Scientist: The target is Ribonuclease P protein component from a Planctomycetaceae bacterium: MTQRFLFRPHQRLRTAADYQLVYDAGFRAGDQTLLVFVRPNGLDWSRLGTSVSRKHGNSVVRHRLKRWIREAFRLQQFDLPVGYDLIVIPRQGNIASQEEVHRALPFVVKRAIKRIPASDQSASSNND

The starting minibinder is: NEEEERERREVREFMSLVRSLVKPLVAELKAAIKNGASKEVIEDIKDSLEFIVEDALELKEEIKNPELQEEILEYMKKIKKIIAQ

Co-folded model of the target and the binder:
Amino acid sequence: MTQRFLFRPHQRLRTAADYQLVYDAGFRAGDQTLLVFVRPNGLDWSRLGTSVSRKHGNSVVRHRLKRWIREAFRLQQFDLPVGYDLIVIPRQGNIASQEEVHRALPFVVKRAIKRIPASDQSASSNND
Amino acid sequence: NEEEERERREVREFMSLVRSLVKPLVAELKAAIKNGASKEVIEDIKDSLEFIVEDALELKEEIKNPELQEEILEYMKKIKKIIAQ
Repeated sequence: MTQRFLFRPHQRLRTAADYQLVYDAGFRAGDQTLLVFVRPNGLDWSRLGTSVSRKHGNSVVRHRLKRWIREAFRLQQFDLPVGYDLIVIPRQGNIASQEEVHRALPFVVKRAIKRIPASDQSASSNND
Repeated sequence: NEEEERERREVREFMSLVRSLVKPLVAELKAAIKNGASKEVIEDIKDSLEFIVEDALELKEEIKNPELQEEILEYMKKIKKIIAQ
């Protein structure tokens, strides 16, 4: 049912400052397809940012890569941990398909989250 | 010249891609409105169209040829009109 897979503005990582906070935290993982940075955000949902530059290609290539990443997040968001800001960066080695991005995203995200020390997961302690 | 020809080729390829994405999204939006889909579903489809507008704006800012800039802008206006309904 398509109406249950939403990607709304509040699920987007928007500002340069927010991107910098994720990069500065330094929690990351990658495979042959994606590099993902993560940071706990203290929200009840995760936010997705993409980092696709002119090094990846022209406007056509960049739009395709961003769309594949957003669709991968949108369709799998209920299988992903919540409460994280994610920056997803495609590898420059010619991603062949949308399916490749779809398969890679959940594994790389979960591995990146495992790099976060327990002390940095403090958002859950506020419920006490 | 070669830069103008490169820009025309890139704009042509980009517009071909996004038209292929927009057409089914607009059909889905119209069907969703007609069938009384939830506001959340309708807005999500509109957000997918807005993403395309954002990337078109990014391309427009990279293009130097004013005729090509206007072509992109006119298409963005069409999409924004659909989103606004």

Colleague: All structures and binding outcomes here are computed, with no experimental measurement behind them.

Scientist: True or false: changing the binder's Leu17 to Ala and Asp55 to Gln strengthens binding.

Colleague: False; predicted binding is far weaker. Both original residues rest against the target's His63, and Asp55 also hydrogen-bonds to it and forms a salt bridge with target Lys66. The variant has no reliable modelled placement, and either substitution could be responsible.

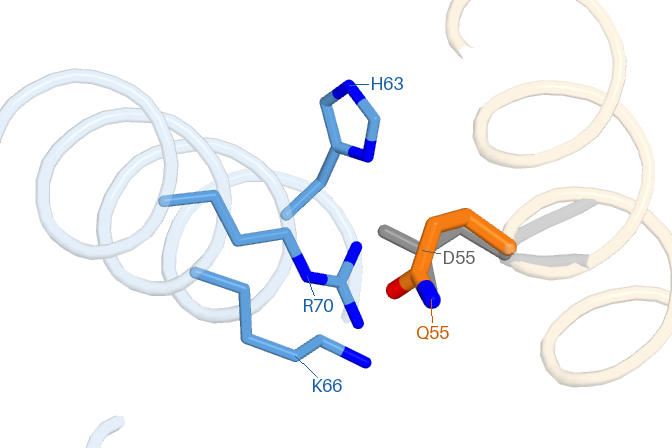
Asp55 to Gln, overlaid on the earlier pose near target His63, Lys66 and Arg70, with the old side chain gray, the new orange and the target's residues blue. Each close-up shows one of several predicted models, with close polar atoms joined by dashes; the discussion ignores those that don't recur across predictions.

Scientist: How does Glu62 to Asp, on the binder's second helix, compare with the running best?

Colleague: Its predicted affinity falls short. Asp keeps the salt bridges to target Arg54 and Arg62 but no longer lies against Arg54, probably because it is shorter. Binder Glu43 also loses its pairing with target Arg8.

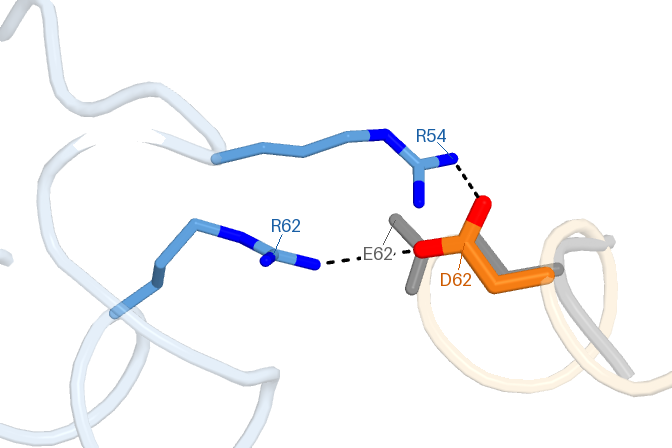
Glu62 to Asp, with target Arg54 and Arg62.

Scientist: Would you expect Phe51 to Asn with Glu62 to Phe to loosen the binder's hold?

Colleague: Yes, the predicted hold loosens greatly, and no dependable pose emerges. One substitution removes the ring lying against target Arg70, the other the charge pairing with target Arg54 and Arg62. Their effects can't be separated.

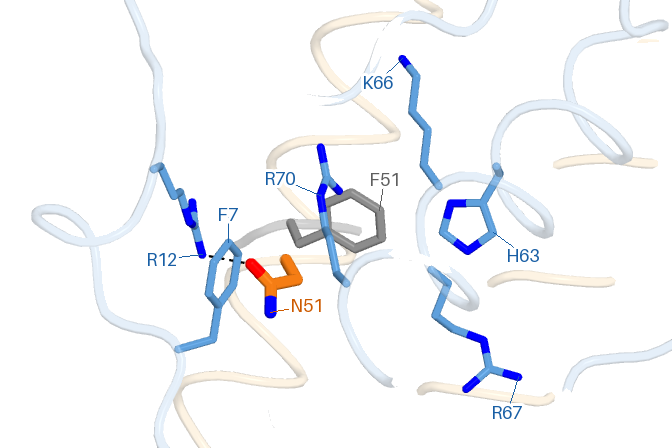
Phe51 to Asn, with target Phe7, Arg12 and Arg70 among the residues drawn.

Scientist: Is Glu13 to Tyr with Leu59 to Thr a neutral change?

Colleague: No, it's predicted to be very detrimental. Glu13, on the first helix, only grazes target Asn58 and Val60, while Leu59, on the second, sits against target Ser59. With the variant's placement uncertain, contacts can't explain the loss.

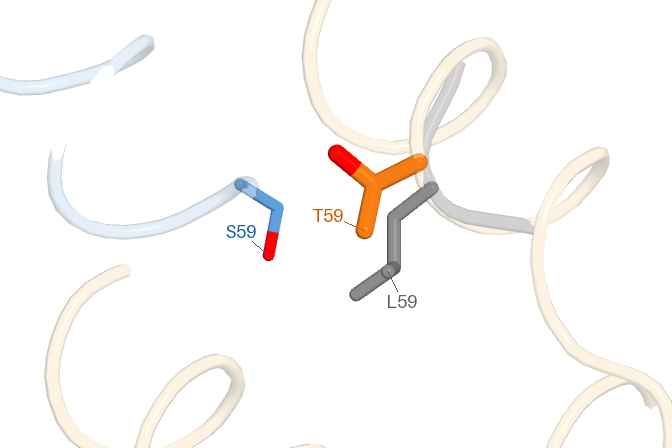
Leu59 to Thr, overlaid on the earlier pose beside target Ser59.

Scientist: True or false: Ser48 to Glu strengthens binding.

Colleague: True, predicted binding improves, making this the running best. Ser48, on the second helix, has no lasting target contact. Glu forms a salt bridge with target Arg74, as binder Asp44 now does too. That attraction apparently outweighs repulsion from the target's nearby Glu71.

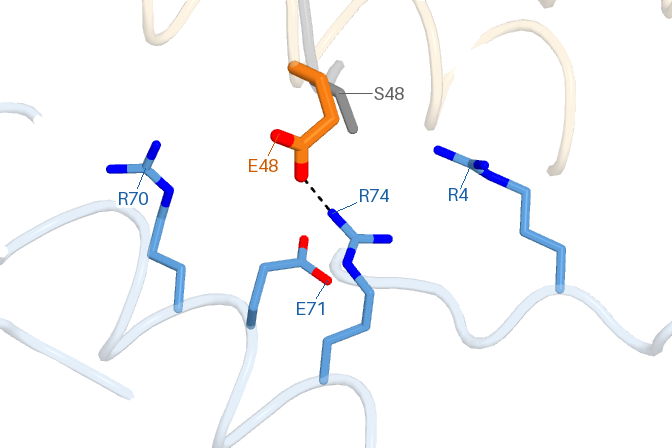
Ser48 to Glu, with target Arg4, Arg70, Glu71 and Arg74.

Scientist: How does Asp55 to Gln alone compare with the running best?

Colleague: It falls far short in predicted affinity, with no trustworthy pose. Asp55 engages target His63 and Lys66. Gln is longer and uncharged, so it probably fits this spot poorly, and it cannot form the salt bridge.

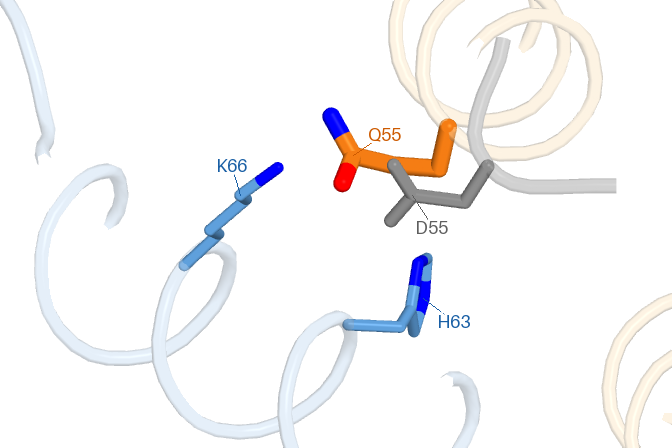
Asp55 to Gln, with target His63 and Lys66.

Scientist: Would you expect Leu17 to His with Leu21 to Glu to loosen the hold?

Colleague: No, the modelled hold tightens, and both first-helix substitutions enter the running best. Position 17 shifts from target His63 to Val60. Leu21 merely leans on target Arg67, whereas Glu forms a salt bridge with it and hydrogen-bonds to His63. Binder Val18 also reaches His63, and Glu48 pairs with target Arg70. Glu21 looks the likelier contributor, but it isn't isolated.

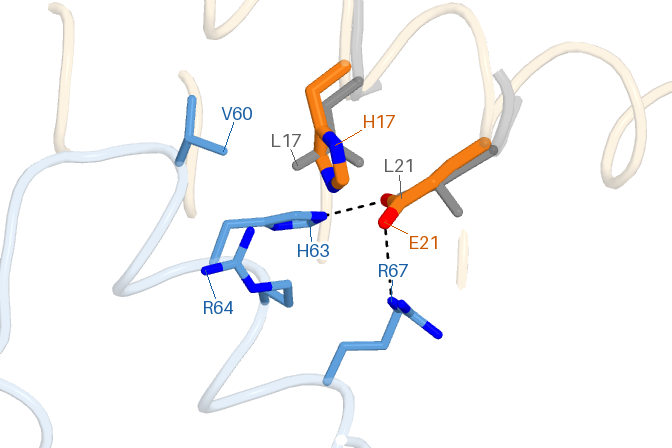
Leu21 to Glu and Leu17 to His, with target Val60, His63, Arg64 and Arg67.

Scientist: Is Glu21 to Asn with Asp44 to Tyr neutral?

Colleague: No, predicted binding suffers badly. Asn21 hardly reaches target His63 and Arg67. Tyr44, on the second helix, lies against target Leu6, Phe7 and Arg74, but gives up Asp's hydrogen bond to the Phe7 backbone and its salt bridge to Arg74. The added bulk seemingly can't repay the polar contacts lost at both sites.

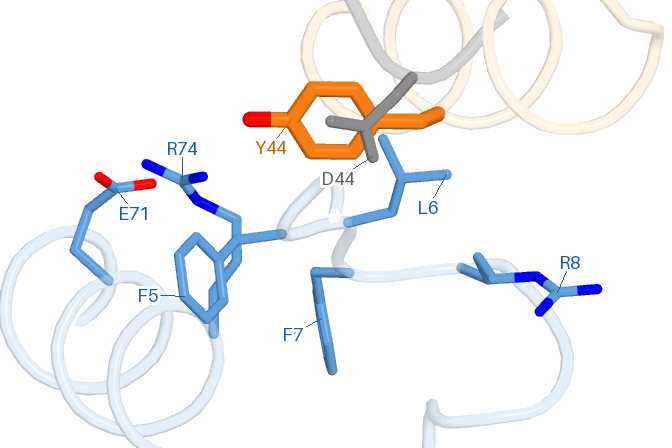
Asp44 to Tyr, with target Leu6, Phe7, Arg8 and Arg74.

Scientist: True or false: Glu43 to Asp with Asp44 to Ser strengthens binding.

Colleague: False; predicted binding gets weaker. Position 43 only brushes target Arg8 either way. Ser44 makes little contact, losing the bonds to target Phe7 and Arg74, and binder Glu48 loses its salt bridges to target Arg70 and Arg74. Those losses may explain the decline.

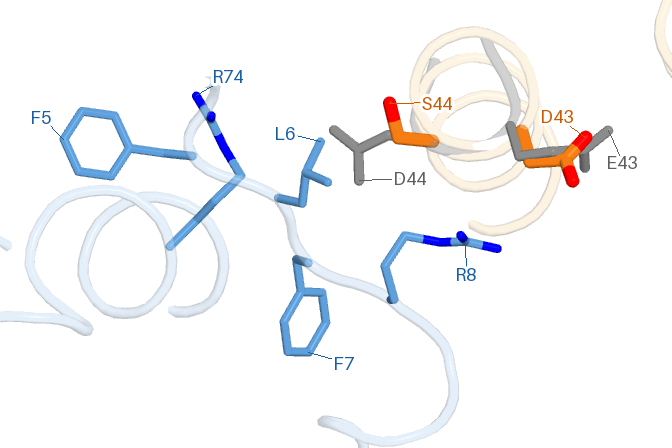
Asp44 to Ser and Glu43 to Asp, with target Leu6, Phe7, Arg8 and Arg74.

Scientist: How does a variant with His17 to Leu, Val18 to Glu and Glu48 to Gln compare?

Colleague: Its predicted affinity is far below the running best. Leu17 returns to target His63, and Glu18 adds a hydrogen bond there. Gln48 bonds to the target's Phe7 backbone but forfeits the salt bridges to Arg70 and Arg74. Losing that charge is a plausible cause, though it isn't tested alone.

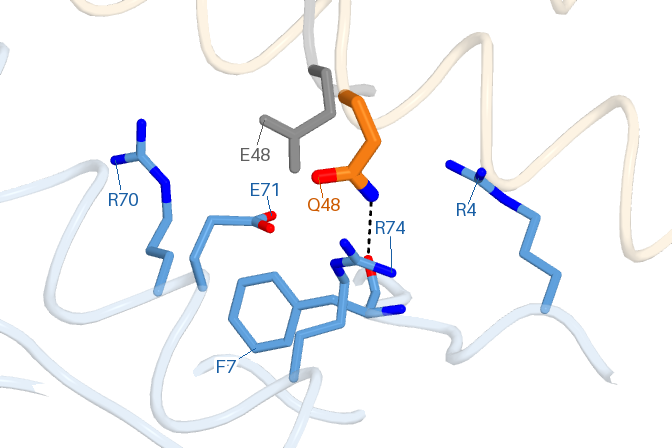
Glu48 to Gln, with target Phe7, Arg70, Glu71 and Arg74.

Scientist: Would you expect Glu21 to Lys, Asp47 to Glu and Glu54 to Gln together to loosen the hold?

Colleague: Yes, sharply, in the prediction. Lys21 loses target His63 and Arg67, whose positive charge may repel it. On the second helix, position 47 switches its salt bridge from target Arg8 to Arg12, while Gln54 keeps only a hydrogen bond to Arg12.

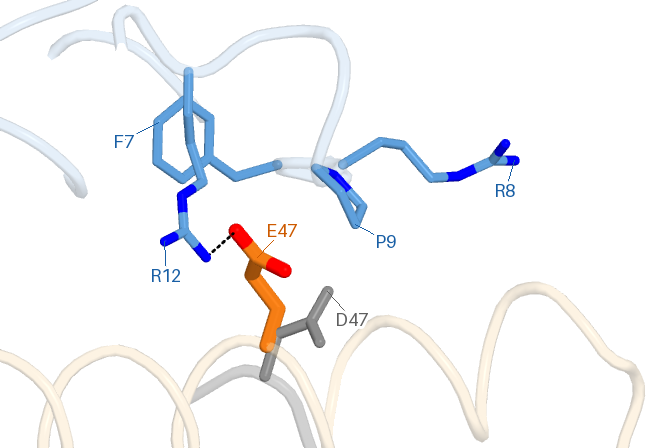
Asp47 to Glu, with target Phe7, Arg8, Pro9 and Arg12.

Scientist: Is combining Glu10 to Ile, Glu21 to Gly and Ile52 to Val neutral?

Colleague: No, it's predicted to be detrimental. Ile10, on the first helix, cannot make Glu's hydrogen bonds to target Ser59, and Gly21 has no side chain to offer target His63 or Arg67. Position 52 stays at the fringe of His63, so the lost polar contacts seem likelier causes.

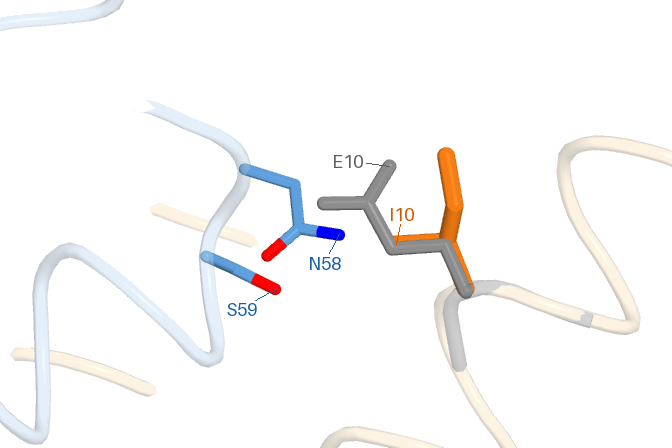
Glu10 to Ile, with target Asn58 and Ser59.

Scientist: True or false: His17 to Leu, Asp44 to Ser and Asp47 to Leu together strengthen binding.

Colleague: True, predicted binding improves, and all three join the running best. Leu17 moves from target Val60 back to His63. Ser44 loses the salt bridge to target Arg74, as does Glu48, but this time keeps the hydrogen bond to the target's Phe7 backbone. Leu47 trades a salt bridge with target Arg8 for close contact with Phe7, Arg8 and Pro9. That stretch may suit a nonpolar side chain, though no substitution can take sole credit.

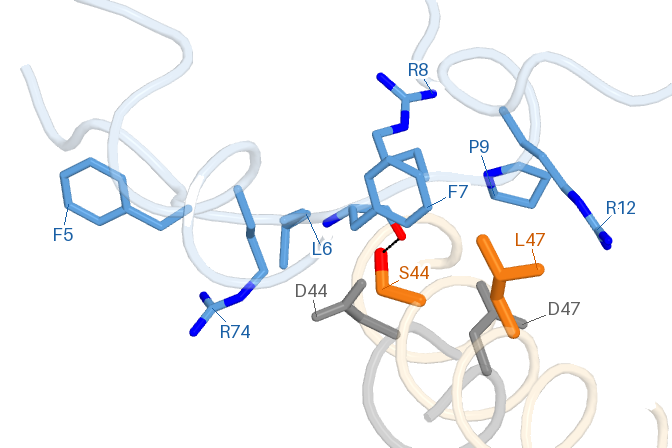
Asp44 to Ser and Asp47 to Leu, with target Leu6, Phe7, Arg8 and Pro9.

Scientist: How do Glu40 to Gln, Glu48 to Asn and Asp55 to Val together compare with the running best?

Colleague: They fall short in predicted affinity. Position 40 still touches target Arg8, but Asn48 loses target Arg70. Val55 stays against target His63, without the hydrogen bond or the salt bridge to Lys66. Binder Phe14 and Val18 also slip off His63. The result fits a preference for acids at 48 and 55.

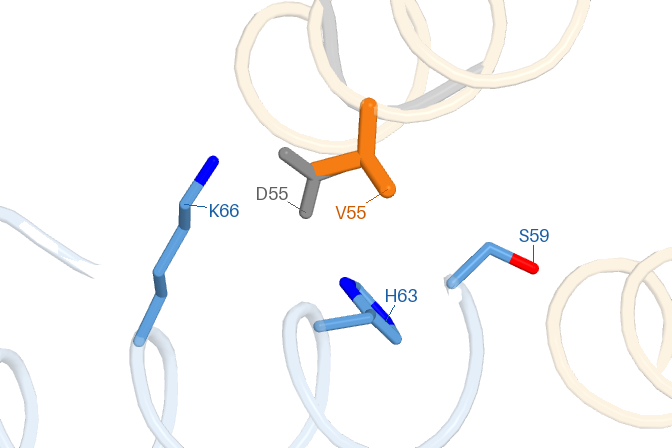
Asp55 to Val, with target Ser59, His63 and Lys66.

Scientist: Would you expect Phe51 to Asp with Ile52 to Lys to loosen the hold?

Colleague: Yes, the predicted hold is much looser, with no convincing placement. Phe51 lies against target Phe7, Arg12 and Arg70, a surface Asp is probably too small and polar to cover. Lys52, at the edge of target His63, could also hurt by bringing positive charge toward a basic surface.

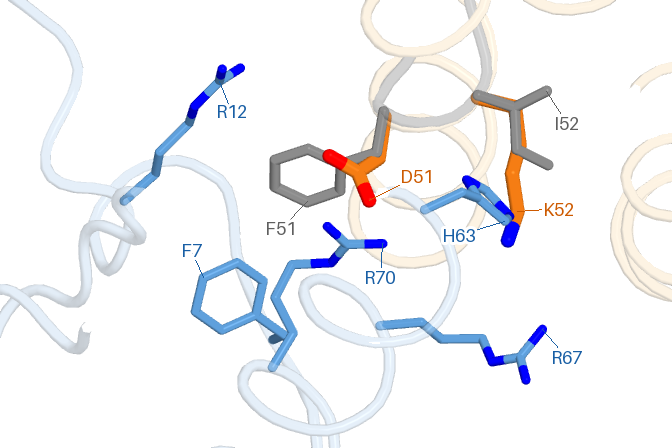
Phe51 to Asp and Ile52 to Lys, overlaid on the earlier pose near target Phe7, Arg12, His63 and Arg70.

Scientist: Is Leu17 to Asn neutral?

Colleague: Yes, predicted binding is about the same, and the running best keeps Leu. Asn gives up the contact with target His63 and only skims Val60, suggesting that this contact contributes little.

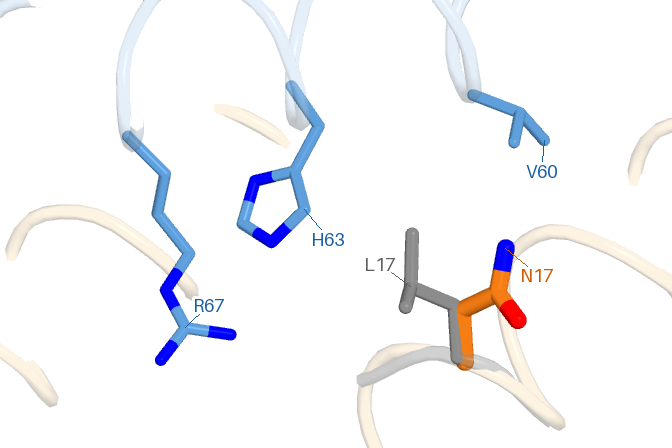
Leu17 to Asn, with target Val60, His63 and Arg67.

Scientist: True or false: Phe51 to Tyr strengthens binding.

Colleague: False; predicted binding is essentially unchanged, so Phe stays. Tyr covers the same target residues, Phe7, Arg12 and Arg70. The shared ring appears to do the work.

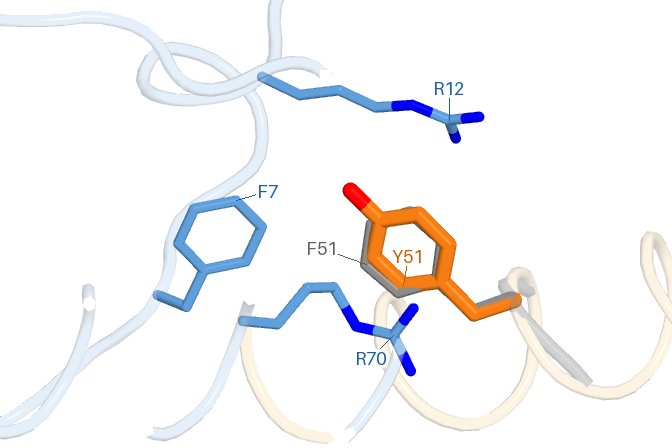
Phe51 to Tyr, with target Phe7, Arg12 and Arg70.

Scientist: Which design is best overall?

Colleague: The one carrying Leu21 to Glu, Asp44 to Ser, Asp47 to Leu and Ser48 to Glu, with position 17 back at Leu. It is predicted to bind far better than the start, with a confidently modelled interface: NEEEERERREVREFMSLVRSEVKPLVAELKAAIKNGASKEVIESIKLELEFIVEDALELKEEIKNPELQEEILEYMKKIKKIIAQ

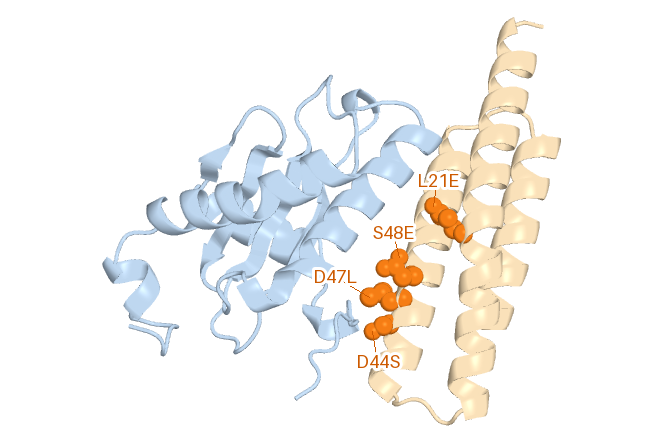
The final complex, with the target pale blue, the binder pale orange and side chains that differ from the start as orange spheres.

Scientist: What does this target want from a binder?

Colleague: The predictions favor acidic side chains facing its basic surface. Single substitutions support Asp55 at target His63 and Lys66, Glu62 at target Arg54 and Arg62, and Glu48, which ends up paired with target Arg70. Combined substitutions point to Glu21 at target His63 and Arg67 and, more tentatively, Glu10 at target Ser59.

They also favor an aromatic ring at binder position 51, and Leu47 against the target's Phe7 to Pro9, beside a small residue at 44 that hydrogen-bonds to the Phe7 backbone. Position 17 looks tolerant.

The predictions argue against neutralizing the acids at 21, 48 and 55 or shortening Glu62. Variants that add lysine near target His63 or put a small polar residue at 51 also fare poorly, though each carries other substitutions too.